Nanobody variants against an Actinomycetota lipoprotein with a Yx(FWY)xxD motif

Target lipoprotein, possibly one domain of the full protein: MKRTATVVTCVAAFLFTTALTGCSSGSGDASGEGEGHGPVSSSASPSKPATVDTKSAGKLGTILVDDKGRTLYLFLADKKNKSNCSGACAKAWPPLLTKGDAKPGKGVEKKLLDTTKRSGGGTQVTYNGHPLYYYVGDSKPGQTNGQDLDQFGAEWYVLNAKGKQVGS

Starting nanobody (VHH): EVQLVESGGGLVQAGGSLRLSCAASGFTLGLIFTDWYRQAPGKQRVVVASIFADGSTAYSNSVKGRFTISRDNAKNTVYLQMNSLKPEDTAVYYCAALEGPGIFDGEKYWGQGTQVTVSS

Folding the sequences together gives this model.
């Protein structure tokens, strides 16, 4: 089926590749930058401020997302403004990094936005004292597959616009 | 063309056990992680367990302590050992995997699902 077979049986196609790529399917224009620039200039992760926004997520209500609609989580093992998620944890739950202060989107309370330094370098966005993370199992915007997981010693939850944990 | 094939579902009484298998083939890039999802009738599909390429695991609270995810790399197969089953574990269980160079550039693949029914 997948080969030339019926895409139909890509029932699962429901969605998979079709939710394709967000707008940044990587046109390749950033790769390598051979035009006299350093080869990594377009990959400087913290080149601009991160944005925290809100989005409706069904039964979870309005939750925090980034500027591309990707879900953000808190980790219950964290302390106020201090991440306890490094190494393998940060591989599975990548921190929301920023250059400078984070920018509030709609519904986000600027007074709750802050940042914290990570032990391995980089500046992570916090909200209401909670360091913010992505979840690697969310391959596209709108997914909340990290909700209620217990990994790396504690639980993970989405946040609402007041910076409170949703669920449990 | 990644293919994921689940097996091992069936009918079991509450308190019993089942072991699900997810055999993976056809990947040309590494699998970044493999998940087990479940979907109860009329509900949305939710993740219950994950295993990453480095062997670390994650579980939802509803299954933690009862379910164990593991992997046999020689067989490219991920298992879900389900112990102390409850009627609320009744669902179609799906295997899913992310293949690709990175989490935001990867492709997610799904199996066909296998039914688990836990009777009281």
């Amino acid at each position: 089926m997948k080969r030339t077979a019926t895409v139909v049986t890509c029932v699962a196609a429901f969605l998979f590749t079709t939710a394709l790529t967000g707008c940044s399917s990587g046109s390749g224009d950033a790769s390598g930058e051979g035009e006299g620039h350093g080869p990594v200039s377009s990959s400087a992760s913290p080149s601009k401020p991160a944005t925290v926004d809100t989005k409706s997520a069904g039964k979870l209500g309005t939750i925090l997302v980034d500027d591309k609609g990707r879900t953000l989580y808190l980790f219950l093992a964290d302390k106020k403004n201090k991440s306890n998620c490094s190494g393998a944890c940060a591989k599975a739950w990548p921190p929301l990094l920023t250059k400078g202060d984070a920018k509030p989107g709609k519904g986000v309370e600027k007074k709750l936005l802050d940042t914290t330094k990570r032990s391995g370098g980089g500046t992570q966005v916090t909200y209401n004292g909670h360091p913010l993370y992505y979840y690697v199992g969310d391959s596209k915007p709108g997914q909340t597959n990290g909700q209620d997981l217990d990994q790396f010693g504690a639980e993970w939850y989405v946040l609402n616009a007041k910076g409170k944990q949703v669920g449990s | 063309e990644v293919q994921l094939v689940e097996s091992g579902g069936g009918l079991v009484q509450a308190g019993g056990s089942l072991r699900l298998s997810c055999a993976a083939s056809g990947f040309t890039l590494g699998l970044i992680f493999t998940d087990w999802y479940r979907q109860a009738p009329g509900k949305q599909r939710v993740v219950v367990a994950s295993i990453f390429a480095d062997g670390s695991t994650a579980y939802s609270n509803s299954v933690k302590g009862r379910f164990t995810i593991s992997r046999d790399n020689a067989k490219n197969t991920v298992y879900l050992q389900m112990n102390s089953l409850k009627p609320e574990d009744t669902a179609v269980y799906y295997c899913a995997a992310l293949e690709g160079p990175g989490i935001f550039d990867g492709e997610k693949y799904w199996g066909q699902g296998t039914q688990v029914t836990v009777s009281s």

The site spans the target's Y134 to G137 loop, N145 and the D148 to Q151 strand, along with R70, A92, E155 and Y157. The starting nanobody meets the loop with CDR1 and CDR3, and the strand with CDR2 and the framework. Numbering is sequential along each chain and follows no antibody scheme. All structures and changes in binding here are computed, not measured.

The first candidate, A58L, is predicted to bind worse than the starting design. A58 in CDR2 rests against target Q151, and with leucine there the nanobody has no reliable pose. The larger side chain may not fit so close to the strand.

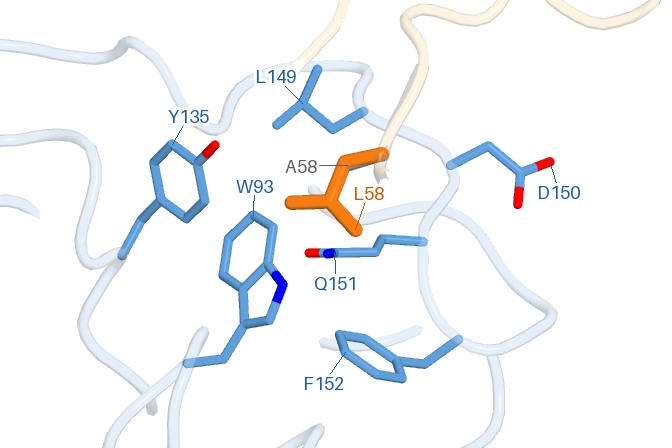
A58L overlaid on the earlier pose, with the old side chain in gray, the new one in orange and target residues including Y135, L149 and Q151 in blue. In every panel, a dashed line is a polar contact in that particular model; the text counts only contacts that most of the models share.

A58M+Y59A is also predicted to bind worse. Beside the contact from binder A58 to target Q151, binder Y59 makes a backbone-to-backbone hydrogen bond with target D150. The candidate cannot be placed with confidence, and either mutation could be responsible.

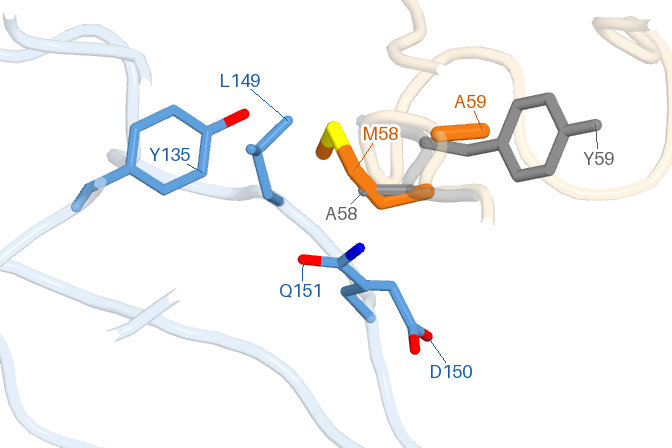
A58M+Y59A overlaid on the earlier pose, near target L149, D150 and Q151.

With D54N+S56N, predicted binding is worse. These CDR2 positions lie at the rim, where D54 grazes target A88 and K91, and S56 grazes target Q151 and F152. Such light contacts do little to explain why the pose becomes uncertain.

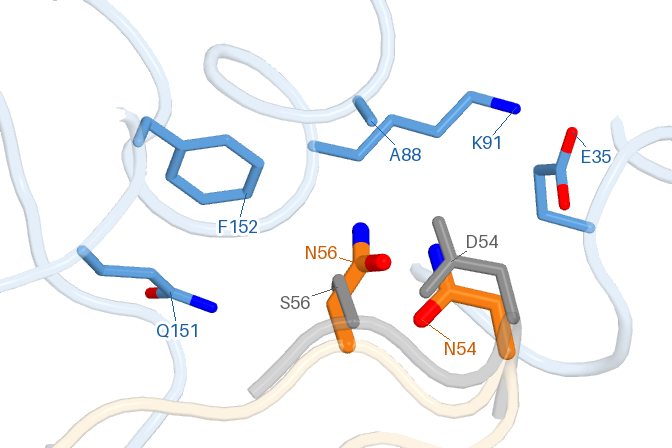
D54N+S56N with target A88, K91, Q151 and F152.

Y59M is predicted to bind about as well as the starting design, which remains the current lead. The pose shifts, but M59 keeps the hydrogen bond with target D150. That bond uses only main-chain atoms, which probably explains why the side chain can be exchanged.

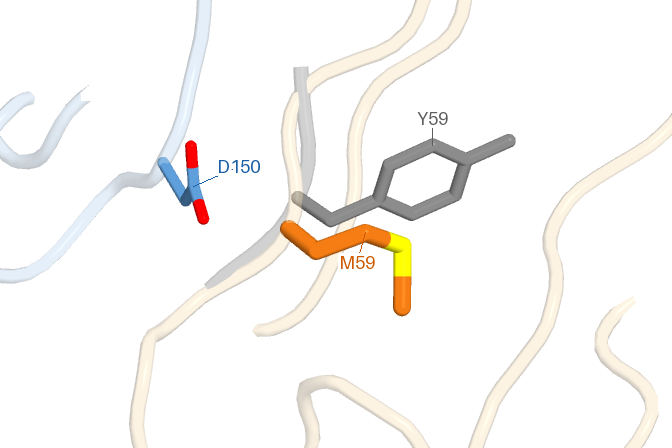
Y59M beside target D150.

D54L+F104R is predicted to bind worse, and no dependable pose emerges. D54 is peripheral, whereas F104 in CDR3 lies against target R70 and Y134. An arginine there could be repelled by R70, though its effect cannot be separated from that of D54L.

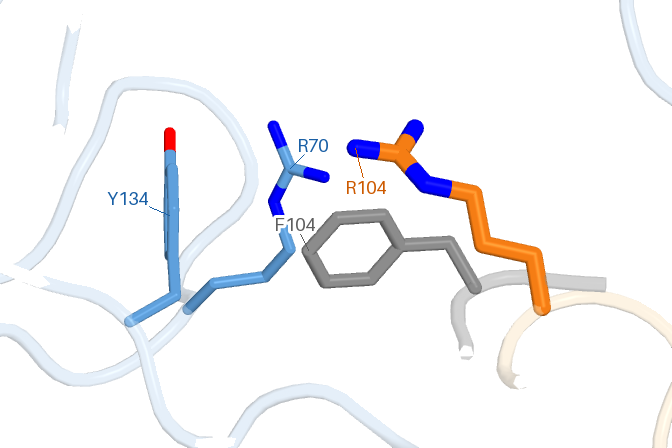
F104R with target R70 and Y134.

For A58Q+K108Q, the prediction is worse binding. The pair enlarges the residue facing target Q151 and replaces the CDR3 lysine that hydrogen-bonds to the backbone of target G137. Crowding or loss of that bond could each matter, but the new contacts are too uncertain to read.

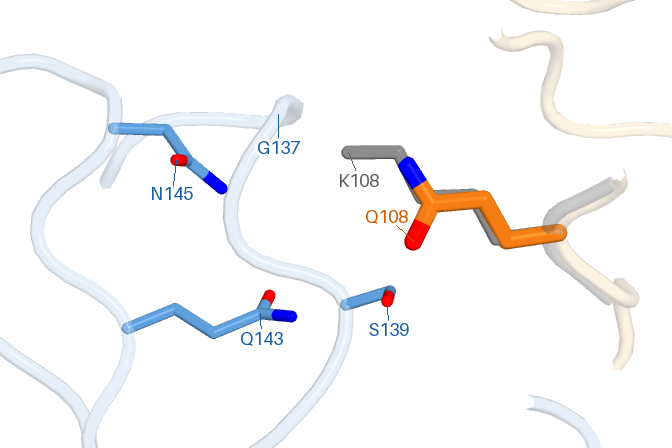
K108Q overlaid on the earlier pose, near target G137, S139 and N145.

A58S is predicted to bind worse, leaving the nanobody without a settled position. Serine adds only a hydroxyl, so bulk alone seems an incomplete account of position 58. The spot against target Q151 may need a side chain that is both small and nonpolar.

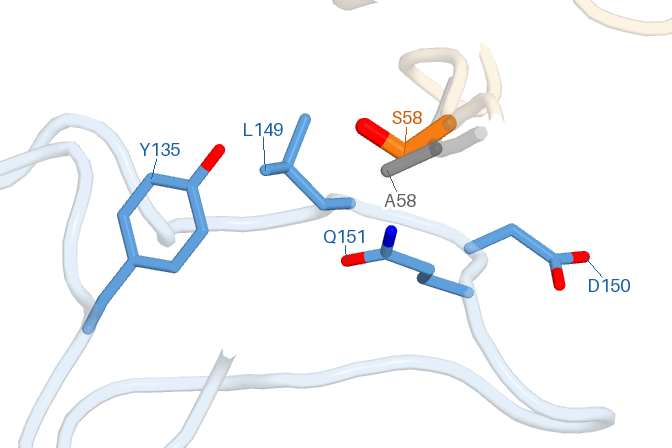
A58S with target Y135, L149, D150 and Q151.

Predicted binding worsens with S56R+Y109W. Binder S56 only brushes target Q151 and F152, and Y109 in CDR3 has no consistent partner on the target. Both replacements are bulkier, but without a trustworthy pose the cause stays open.

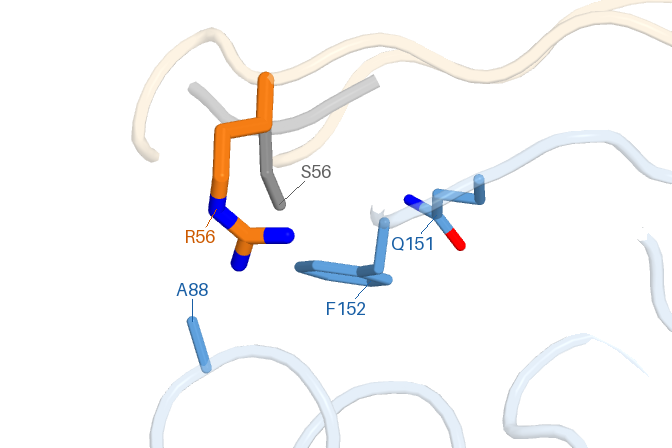
S56R with target A88, Q151 and F152.

The E107K+K108V candidate is predicted to bind worse. Binder E107 has no stable target contact, while valine at 108 cannot supply the lysine's side-chain hydrogen bond to target G137. The placement is unreliable, and the charge reversal at 107 may also contribute.

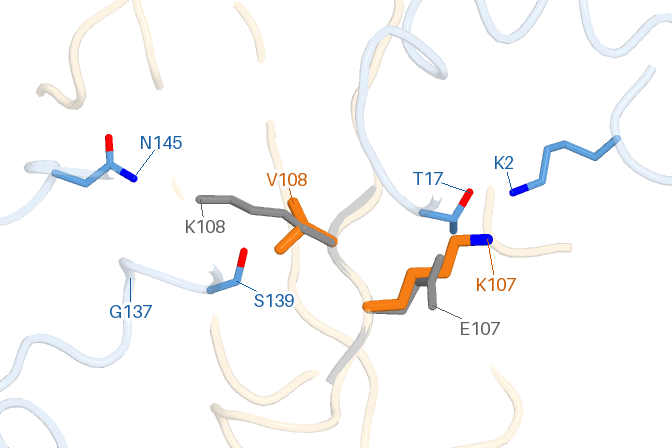
E107K+K108V overlaid on the earlier pose, with target G137, S139 and N145.

T57S+A58T is predicted to bind worse. Both CDR2 residues meet target Q151, T57 through a backbone hydrogen bond and A58 through packing, and neither contact can be confirmed after the change. Threonine at 58 is larger and more polar than alanine, which fits the earlier results, although T57S is not tested alone.

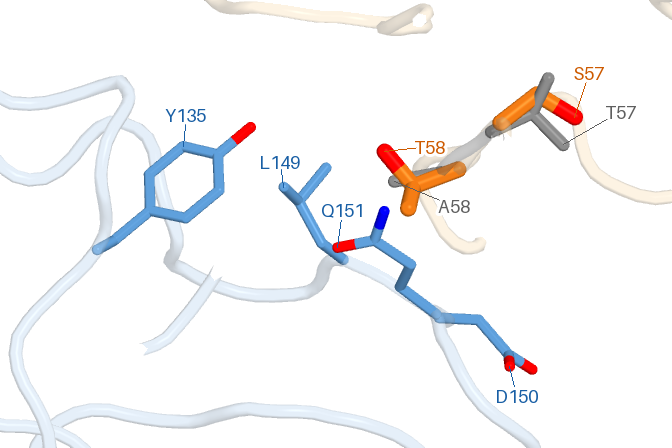
T57S+A58T overlaid on the earlier pose, near target L149, D150 and Q151.

F33L+I103L is predicted to bind better and becomes the current lead. In CDR1, F33 presses on target V136 and G137, which the smaller L33 only skims. In CDR3, L103 keeps the isoleucine's contact with target V136 and also reaches V40 and P94 as the pose shifts. The reshaped hydrophobic side chains may let the nanobody seat more comfortably, but neither can take the credit alone.

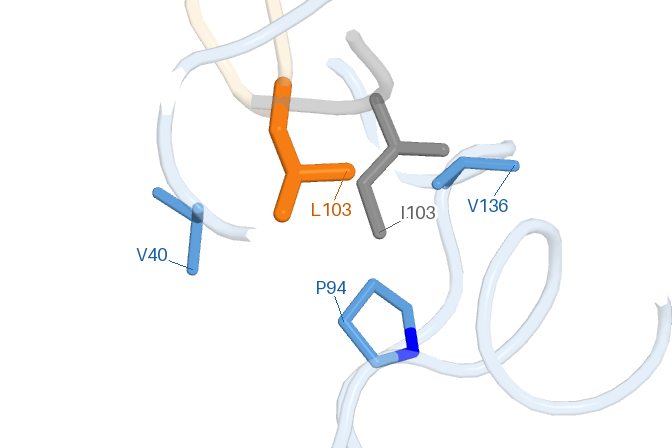
I103L with target V40, P94 and V136.

Made on this new lead, S56D+K108V is predicted to bind worse. It puts a negative charge at the rim near target Q151 and F152, and removes the lysine that bonds to the backbone of target G137. Either could be costly, and there is no clear pose to distinguish them.

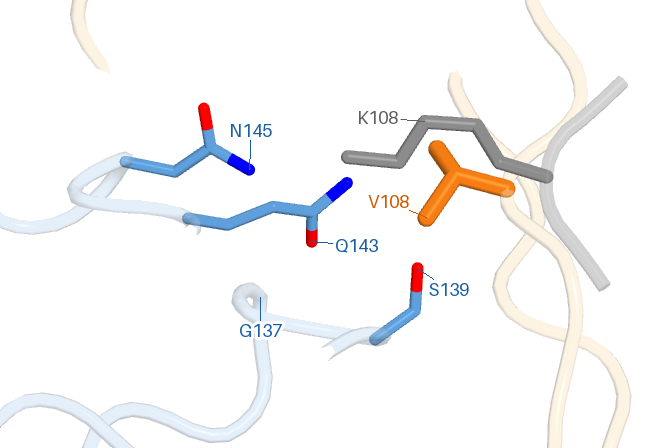
K108V with target G137, S139, Q143 and N145.

F52W+T57E is predicted to bind far worse. In the current lead, F52 of CDR2 nestles among target A92, Y135, V136 and Q151, and binder T57 has its backbone hydrogen bond with Q151. The candidate has no convincing placement. Tryptophan may overfill that space, or the glutamate may sit poorly near the target's acidic strand.

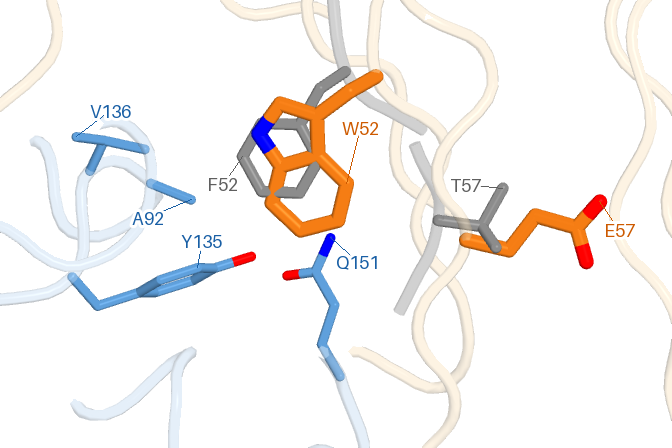
F52W+T57E with target A92, Y135, V136 and Q151.

With P101T, the nanobody is predicted to bind better, and the mutation is carried forward. Neither residue at this CDR3 position makes a lasting target contact, so direct contacts do not explain the gain. The pose does shift, and removing proline's backbone constraint may let the loop settle differently.

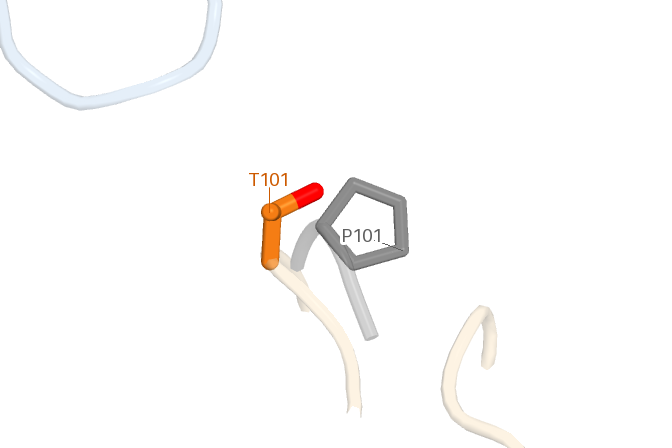
P101T with the previous binder overlaid on the new pose and no target residue near enough to draw.

L98I+L103F is predicted to bind worse than the current lead. In CDR3, L98 touches target G137 and S139, whereas I98 retains only G137. Binder L103, now against target Y134 and V136, gives way to a phenylalanine that meets target P94 instead. Both changes reduce contact with the target's Y134 to S139 stretch, a plausible reason for the decline.

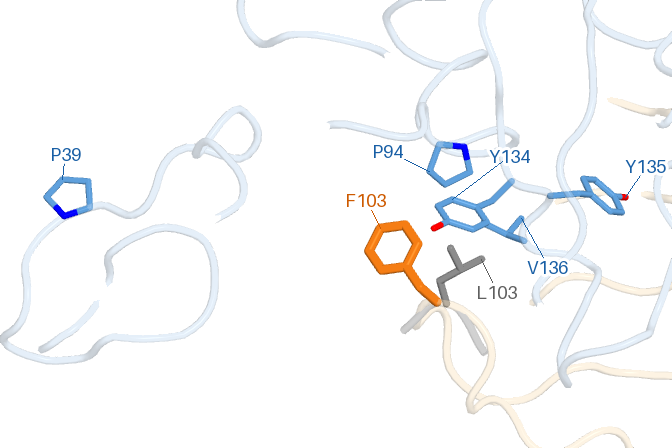
L103F with target P94, Y134, Y135 and V136.

L103I+F104L+K108R is predicted to bind better and takes over as the current lead. In a shifted pose, I103 keeps target Y134 and trades V136 for R70. Binder L104 keeps target R70 and trades Y134 and D138 for K140 and P141. Binder K108 is only glancing off target G137 and N145 in the preceding lead, whereas R108 hydrogen-bonds to the G137 backbone and to target S139. Arginine's reach and extra donors may help, though no candidate isolates that mutation.

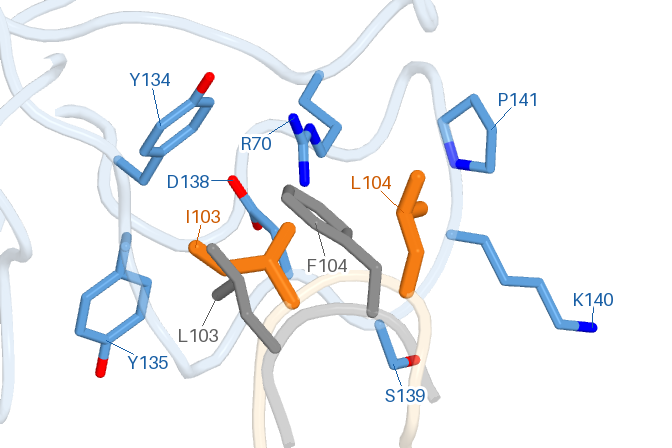
L103I+F104L with target R70, Y134, D138, K140 and P141.

I103L+L104Y is predicted to bind better, and both mutations are kept. L103 leaves target R70 and again covers Y134 and V136. Y104 retains target R70, K140 and P141, adds D138 and S139, and hydrogen-bonds to the backbone of target T71. A ring tipped with a hydroxyl seems suited to this polar patch, but the gain belongs to the pair. The pose also moves: framework N61 exchanges a backbone hydrogen bond to target D148 for another hydrogen bond to that residue, and now lies against both D148 and E155.

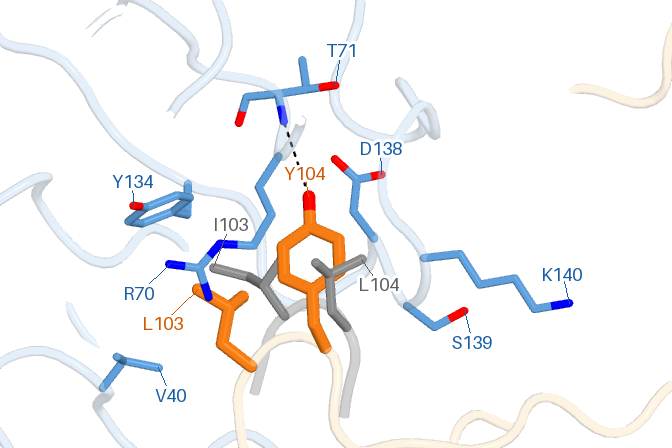
I103L+L104Y with the previous binder overlaid on the new pose, near target R70, T71, Y134 and K140.

L33R is predicted to bind far worse. Binder L33 makes only faint contact with target Y135 and G137, yet arginine there leaves no credible pose. A long, charged side chain is probably hard to accommodate where the hydrophobic phenylalanine and leucine both fit.

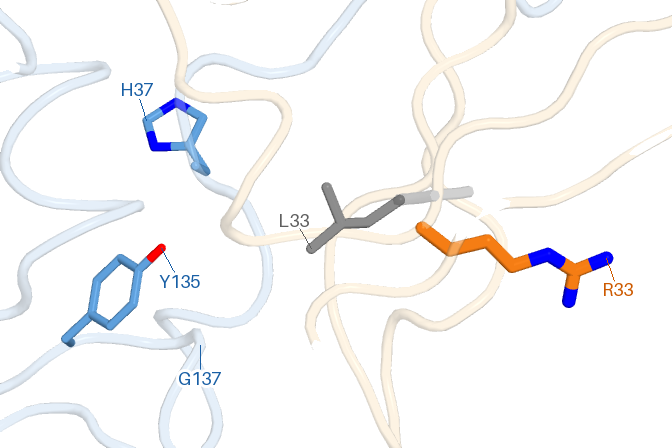
L33R with target H37, Y135 and G137.

The best design of the series is the lead reached with I103L+L104Y. Relative to the start it carries F33L+P101T+I103L+F104Y+K108R, and it is predicted to bind far better, with a confidently modelled interface.

Final nanobody: EVQLVESGGGLVQAGGSLRLSCAASGFTLGLILTDWYRQAPGKQRVVVASIFADGSTAYSNSVKGRFTISRDNAKNTVYLQMNSLKPEDTAVYYCAALEGTGLYDGERYWGQGTQVTVSS

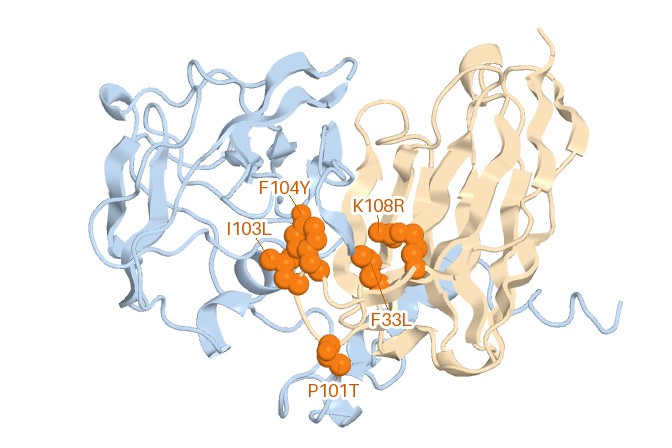
The final complex, with the target in pale blue, the nanobody in pale orange and the side chains that differ from the start as orange spheres.

The predictions favor a binder that holds both the target's D148 to Q151 strand and its Y134 to P141 stretch. On the strand side, binder positions 59 and 61 pair through their backbones with target D150 and D148, and 59 accepts tyrosine or methionine. Binder N61 also hydrogen-bonds to target D148, E155 and Y157, binder K64 forms a salt bridge with target D150, and binder Y37 and V47 meet target N145, although none of these framework residues is varied. Alanine is the favored residue at 58, with phenylalanine retained at 52.

Along the other stretch, the favored CDR3 has leucines at 98 and 103 for packing, tyrosine at 104 for packing and a hydrogen bond, and arginine at 108 to reach the target backbone. Threonine is preferred to proline at 101. The clearest things to avoid are a larger or polar residue at 58 and arginine at 33. Tryptophan at 52, phenylalanine at 103, arginine at 104, and valine or glutamine at 108 also accompany worse predicted binding, but each appears only alongside another mutation.